Mutating a minibinder against a LysR family transcriptional regulator

The target is a LysR family transcriptional regulator from Gammaproteobacteria.

Target sequence: MKLNELLAFVTVVETGNITLAAERLNRVQSSISHRIRSLESSLDATLLDRKNDGCIPTEQGKILYEYALKMLNLADDCKHNITFQKDAD

Starting binder sequence: SPVVEELLVEKGGKTLRVRLVLEPIEIGNPSVAVYRVTATAFDESGRERFRRKFKVGLMVSQYAEEDQLAELIARAKEQGRRIAETYRGLN

Predicted structure:
Amino acid sequence: MKLNELLAFVTVVETGNITLAAERLNRVQSSISHRIRSLESSLDATLLDRKNDGCIPTEQGKILYEYALKMLNLADDCKHNITFQKDAD
Amino acid sequence: SPVVEELLVEKGGKTLRVRLVLEPIEIGNPSVAVYRVTATAFDESGRERFRRKFKVGLMVSQYAEEDQLAELIARAKEQGRRIAETYRGLN
């Protein structure tokens, strides 16, 4: 389970559209799809229902979404505190 | 109109007053509610020490409609407190 995979998943869920998520992340659509498949493999779970537009979270995906936001916020906190320490030096 | 909340966070014998401004984000999926949070912290002299932005969100199907904003505010407070507790600029 990787941070870039969590970010791809969160962005697809929020936009409701893989193409929009790819644009927001400045990636091609196939990269986003690959990240989500890798995430699903690492969790042994199906996170998105691919019917119609393929962007509706499953029950497992709903659970992950709320945890993923917290994990991404914490990662951003860590990066910010490291950067602040470098500027203070 | 935006939602405004406030925290008091103690760190090293000093108090940070953290203002949280929550603004809803327009998103393409109505199954989620997402807010952008701006956390601005002031020291005891009223000087701004940090300003951070983050998101909080939830799956709307998991919460009664009347509870959703309160849950989002709680998540914003949790994250705002963590940011303030780890802030290293008060030396």

Every structure described here, and every gain, loss or lack of change in binding, is a computational estimate rather than a measurement.

In the computational model, does the binder mutation Q62L tighten or loosen the complex with the target?

Prediction: It tightens the complex. In the starting design, Q62 sits in a loop and only grazes target E59 and K62. Leucine packs against target E66, and nearby binder S61 gains a hydrogen bond to target K62. Even charged side chains have nonpolar stems for leucine to rest on, so closer packing may be what helps. This variant becomes the parent, the best design so far and the basis for further mutations.

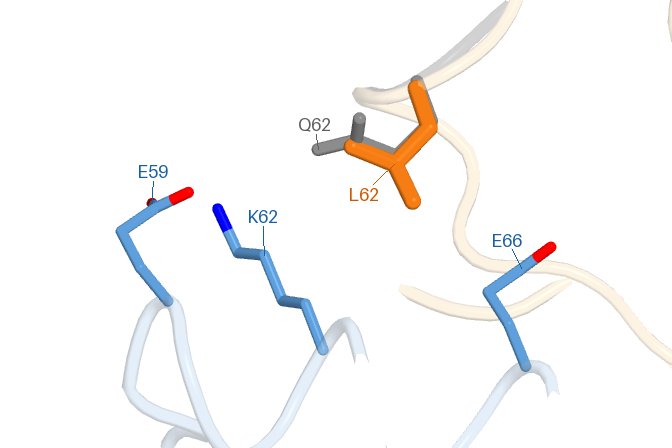
Binder mutation Q62L, with the old side chain in gray, the new one in orange, and target E59, K62 and E66 in blue. Each close-up shows one of several predicted models, with close polar atoms joined by dashes; only those that persist from model to model count as bonds in the text.

How does the combination L58A, M59E and Y63R rate as a modification to binding?

Prediction: Very harmful, most likely. Binder M59, on strand 4, packs against target K62 and Y65; glutamate loses the Y65 contact and puts a negative charge near the target's own E59. Binder Y63 packs against and hydrogen-bonds to target E66, whereas arginine finds no stable partner. Position 58 is marginal before and after. Repulsion and lost contacts could both contribute, and the parent is kept.

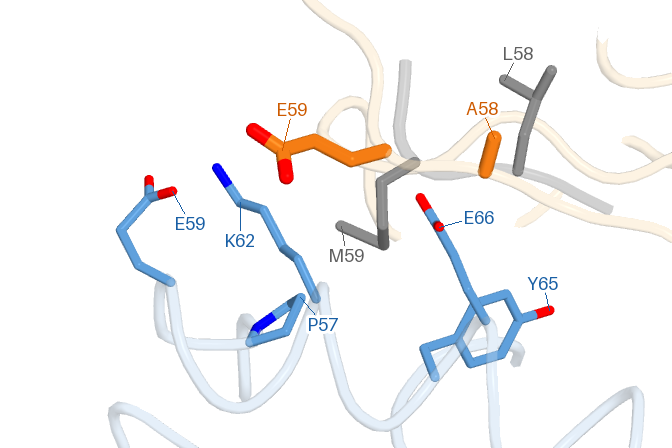
M59E and L58A beside target P57, E59, K62, Y65 and E66.

Does the variant with V32Y and K55R outperform the parent at binding?

Prediction: No, it underperforms. Binder V32, on strand 3, packs against target E14 and Y65, and tyrosine adds V13. Arginine preserves both interactions of binder K55, a salt bridge to target E14 and a backbone hydrogen bond to N73. Elsewhere, binder M59 and S61 lose their hydrogen bonds to the target. The larger side chains may shift the fit, though neither can be blamed separately.

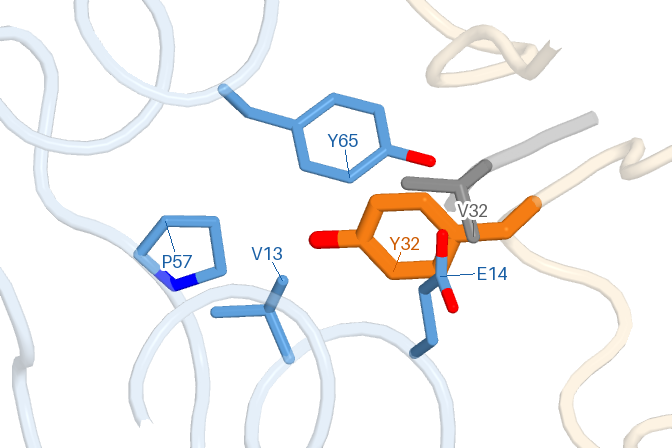
V32Y beside target V13, E14, P57 and Y65.

Do I27M and L58K together tighten or loosen the modelled complex?

Prediction: Neither; the complex is about as tight as before. In a binder loop, methionine keeps the packing of I27 on target E14 and also reaches R24. Lysine at 58, like leucine, only brushes target Y65 and E66. Binder M59 loses its contact with target Y65 and its backbone hydrogen bond to E66, so gains and losses may cancel. Neither mutation is kept.

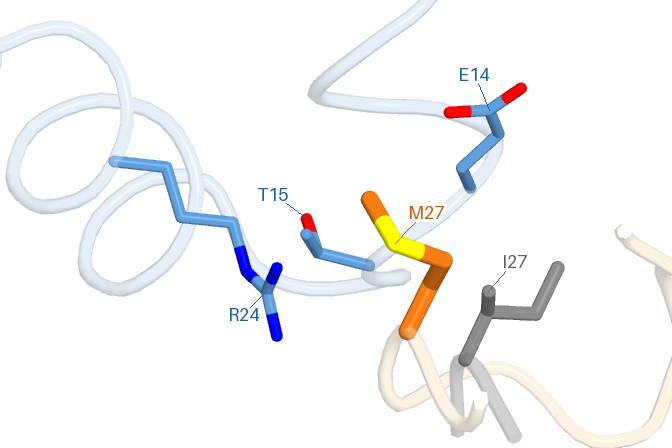
I27M beside target E14, T15 and R24.

How does the pair I27L and M59Y rate as a change to binding?

Prediction: Beneficial, most likely. Binder L27 still packs on target E14 and adds a backbone hydrogen bond to R24. Tyrosine at 59 trades methionine's contact with target Y65 for V13 and P57, keeping the K62 packing and the backbone hydrogen bond to E66. A broad ring plausibly suits those nonpolar valine and proline side chains, although the credit belongs to the pair. Binder L62 now rests on target K62 without packing on E66. Both mutations join Q62L in the new parent.

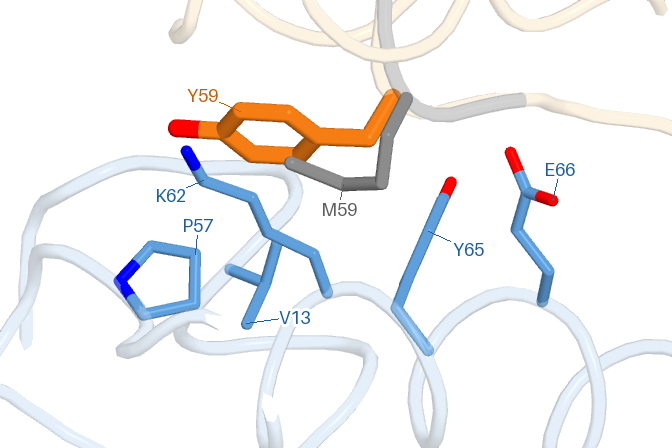
M59Y beside target V13, P57, K62, Y65 and E66.

Does a variant carrying R52Y, L62Y and Q79N bind better than the parent?

Prediction: No, it falls short. Binder R52, on strand 4, forms salt bridges with target D76 and D77 and packs on H80. Tyrosine packs and hydrogen-bonds there but offers no positive charge. On the binder's helix, shortening Q79 to asparagine keeps the packing on target N73 and drops a hydrogen bond to D77. Binder Y62 adds a hydrogen bond to target E59. Poorer charge pairing with the aspartates is one possible cause, even though binder R82 picks up a salt bridge to D77.

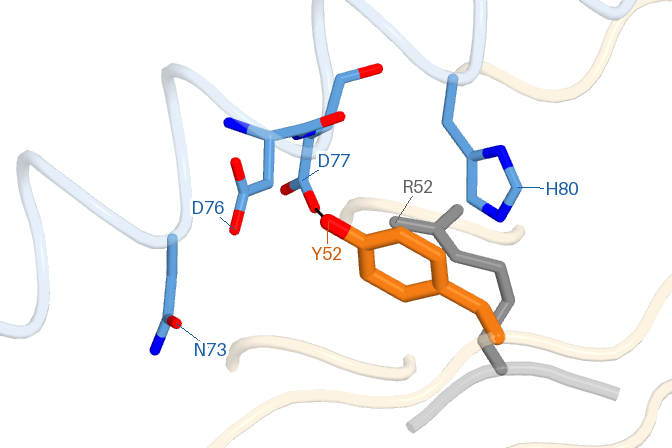
R52Y beside target N73, D76, D77 and H80.

In the model, do N29L, R52Y and G57W strengthen or weaken the complex?

Prediction: They weaken it greatly, and the binder can no longer be placed reliably. In the parent, loop residue N29 hydrogen-bonds to the backbone of target V13 and E14, R52 pairs with the two aspartates, and G57 on strand 4 lies just against target Y65 and L69. Tryptophan may not fit where glycine sat, but without a trustworthy structure the cause stays open.

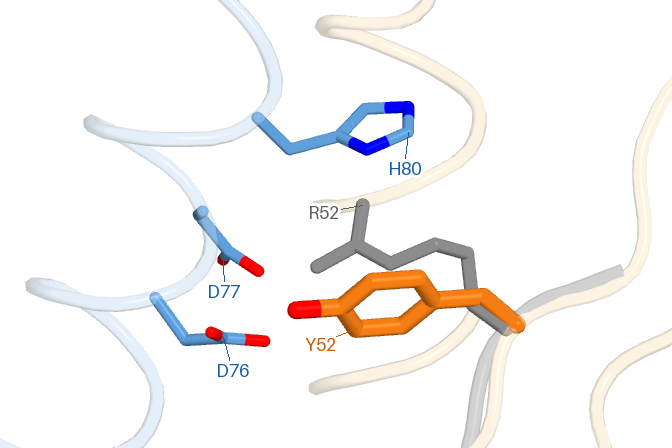
R52Y near target D76, D77 and H80, with the variant superimposed on the parent's pose.

What is the verdict on V32I as a modification to binding?

Prediction: Harmful, most likely. With one extra carbon, binder residue 32 keeps its packing on target Y65 but moves from E14 to V13. Nearby binder N29 loses its backbone hydrogen bond to target E14 and its packing on E14 and G16. As with the earlier tyrosine, extra bulk here brings no predicted benefit, which suggests that valine already fills the available space.

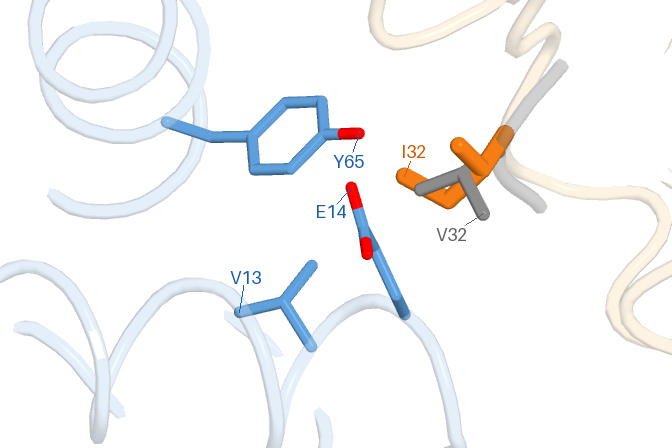
V32I beside target V13, E14 and Y65.

Does the variant with K55H, Y59A and R82E beat the parent at binding?

Prediction: No, it does far worse. Histidine at binder position 55 reduces the salt bridge with target E14 to a hydrogen bond. Alanine at 59 gives up the ring's packing on target V13 and P57. Binder R82, a helix residue that scarcely meets target L74 and D77, becomes a negative charge close to D77. Each change is chemically unfavorable, and their shares cannot be separated.

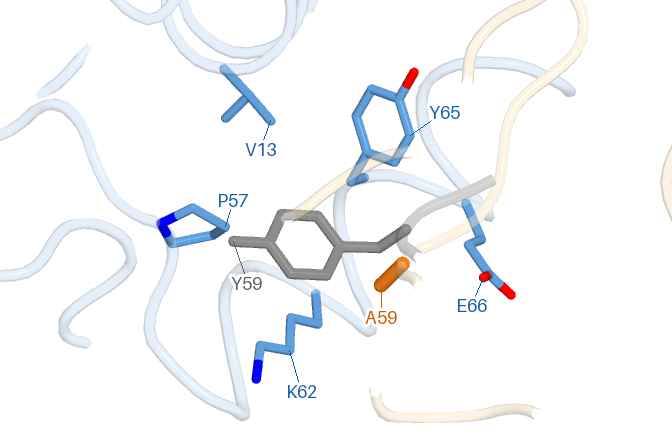
Y59A beside target V13, P57, K62, Y65 and E66.

Does G28P make the modelled complex tighter or looser?

Prediction: Neither; it is essentially unchanged. Binder loop residue G28 makes only glancing contact with target E14 and T15, while proline packs on T15 and L20. Binder R82 gains a salt bridge to target D77, but binder N29 and V34 lose packing on target G16 and E14, respectively. The exchange appears even, and the parent stays.

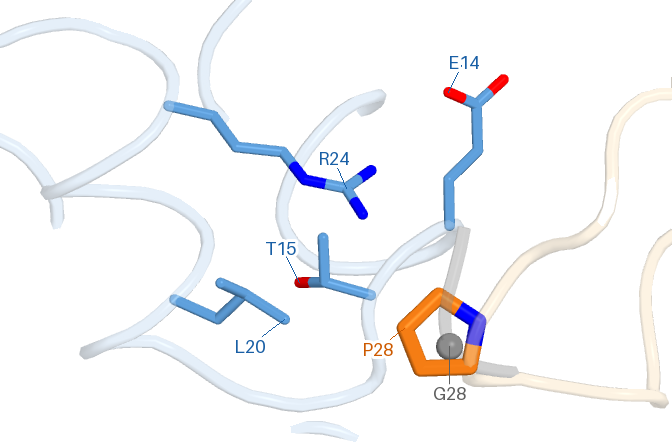
G28P beside target E14, T15, L20 and R24.

How does L62E rate as a change to binding?

Prediction: Neutral, most likely. Like leucine, glutamate at binder position 62 packs on target K62. It adds a salt bridge to that lysine but also lies near the like charge of target E59, and binder Y59 loses its backbone hydrogen bond to E66. Attraction and repulsion may offset each other on this patch of mixed charge. Leucine is retained.

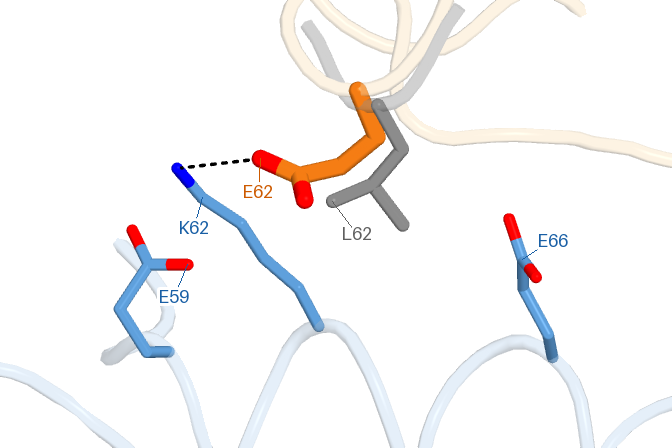
L62E beside target E59, K62 and E66.

Does the variant with G57H and T86V outperform the parent?

Prediction: No, it underperforms by a wide margin, with no dependable binding pose. Valine removes the hydroxyl of binder helix residue T86, which hydrogen-bonds to target N81 in the parent. Histidine puts a ring at binder position 57, next to target Y65 and L69. Both variants that enlarge G57 lose a reliable pose, which suggests crowding, though both carry other mutations.

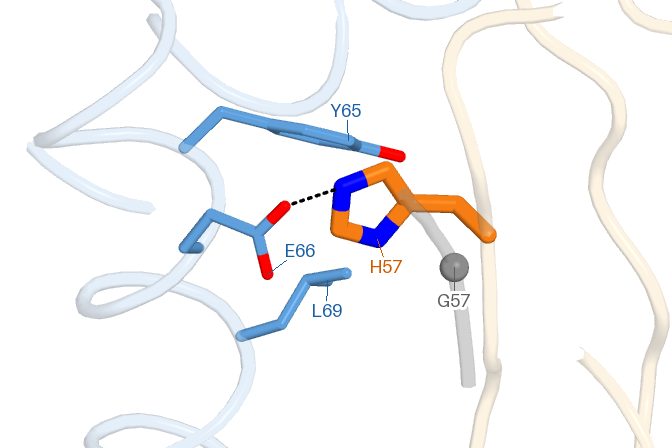
G57H beside target Y65, E66 and L69.

In the model, do G28P, A33L and Q79H tighten or loosen the complex?

Prediction: They tighten it. Binder P28 packs on target T15 and R24, where glycine made little contact. Histidine at 79 keeps glutamine's packing on target N73 without its hydrogen bond to D77, and binder F54 now packs on N73 too. Position 33, on strand 3, has no lasting target contact as alanine or leucine. Since G28P alone is predicted to be neutral, the gain probably needs A33L, Q79H or both, but the contacts do not settle which. All three enter the new parent.

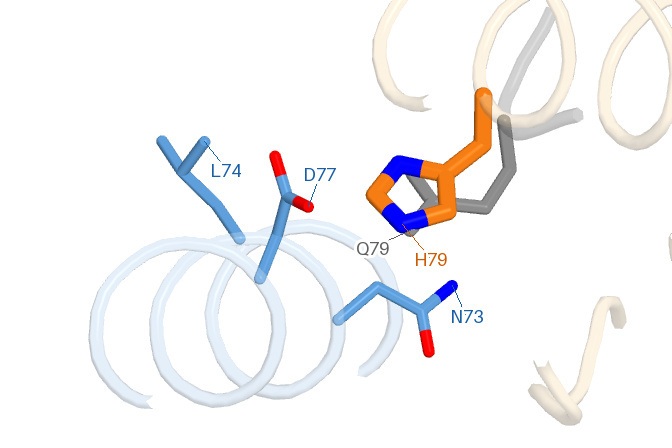
Q79H beside target N73, L74 and D77.

How should P24A with R88L be rated for binding?

Prediction: Neutral, most likely. Binder position 24, on strand 2, makes no consistent contact with the target either way. Leucine at loop position 88 loses arginine's packing on target F84, while binder L90 gains a contact with N81. This edge of the interface seems to tolerate rearrangement. The parent is unchanged.

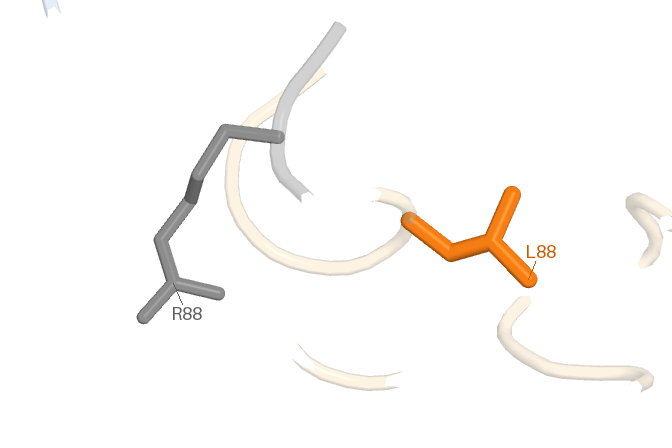
R88L, with the parent superimposed on the variant's pose and no target residue near enough to draw.

Does the variant with N29V, S61W and R88Y bind better than the parent?

Prediction: No, it binds much less well. Valine at binder position 29 still packs on target E14 but loses both hydrogen bonds to the V13 and E14 backbone. Tryptophan replaces the hydrogen bond from binder S61 to target K62 with packing, and tyrosine at 88 leaves target F84. The leucine variant tolerates that last loss, so suspicion falls more on the two loop changes at 29 and 61.

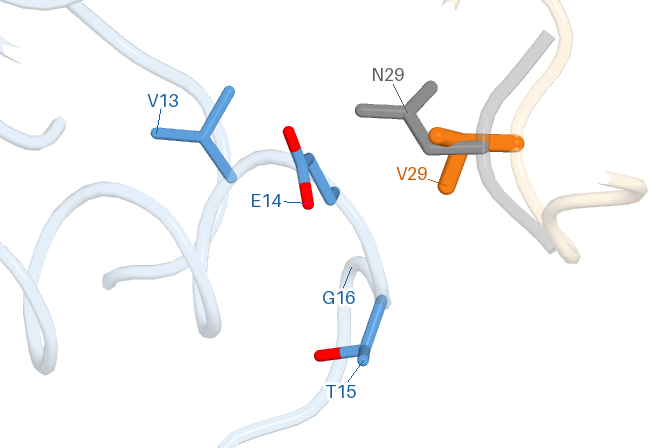
N29V beside target V13, E14, T15 and G16.

Do F54L and K55Q strengthen or weaken the modelled complex?

Prediction: They weaken it. On binder strand 4, leucine hardly reaches target N73, against which F54 packs. Glutamine keeps the backbone hydrogen bond of binder K55 to N73 but, being uncharged, loses the salt bridge to target E14. Either loss could account for the decline, and the parent stands.

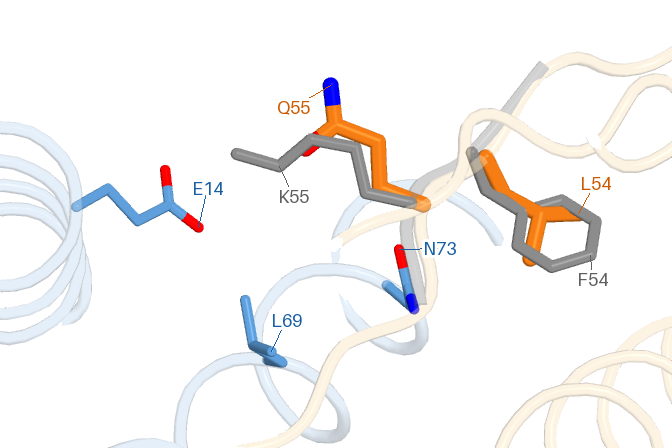
K55Q and F54L beside target E14, L69 and N73.

Does the variant with N29R and Y63H outperform the parent at binding?

Prediction: No, they perform alike. Histidine at binder position 63 preserves tyrosine's packing and hydrogen bond with target E66, as a polar ring can. Arginine at 29 gives up asparagine's contacts with target V13 and E14 and packs on G16 instead. Those hydrogen bonds therefore look dispensable here, and their loss alone may not explain the N29V variant's result. Neither mutation is carried forward.

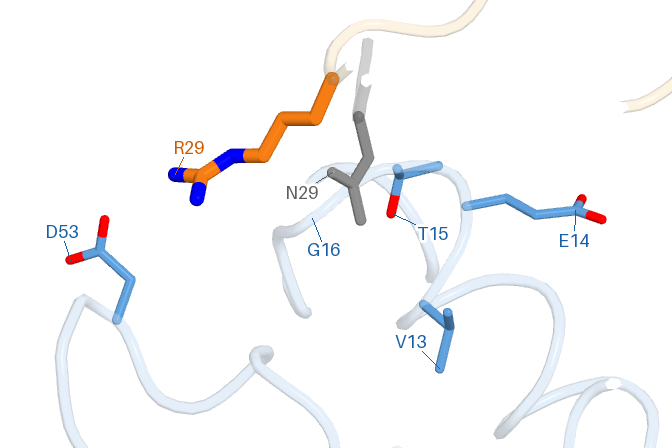
N29R beside target V13, E14, T15, G16 and D53.

The best design overall carries I27L, G28P, A33L, M59Y, Q62L and Q79H. It is predicted to bind far better than the starting design, and its interface is modelled with confidence.

Final binder sequence: SPVVEELLVEKGGKTLRVRLVLEPIELPNPSVLVYRVTATAFDESGRERFRRKFKVGLYVSLYAEEDQLAELIARAKEHGRRIAETYRGLN

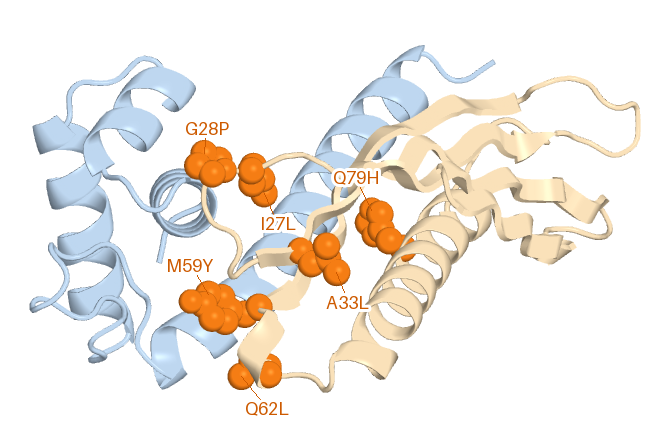
The final complex, with the target in pale blue, the binder in pale orange and the mutated side chains as orange spheres.

The predictions favor a binder that pairs positive side chains with the target's acidic residues: K55 with E14, R52 with D76 and D77, and R75 with E66. They also favor rings, with binder Y59 over target V13, P57 and K62, tyrosine or histidine at 63 against E66, and F54 and H79 against N73. Binder L27 and P28 cover target E14, T15 and R24, while the hydroxyls of S61 and T86 bond to target K62 and N81. Many of these preferences rest on combined mutations or on contacts alone.

The single mutations give the clearest guidance: predicted binding favors valine over isoleucine at binder position 32, against target E14 and Y65, and leucine over glutamine at 62, where glutamate does about as well as leucine. Positions 24 and 88 appear more forgiving. The predictions argue, more tentatively, against enlarging binder G57, giving up R52 or K55, and placing acidic side chains at binder positions 59 and 82, near target E59 and D77.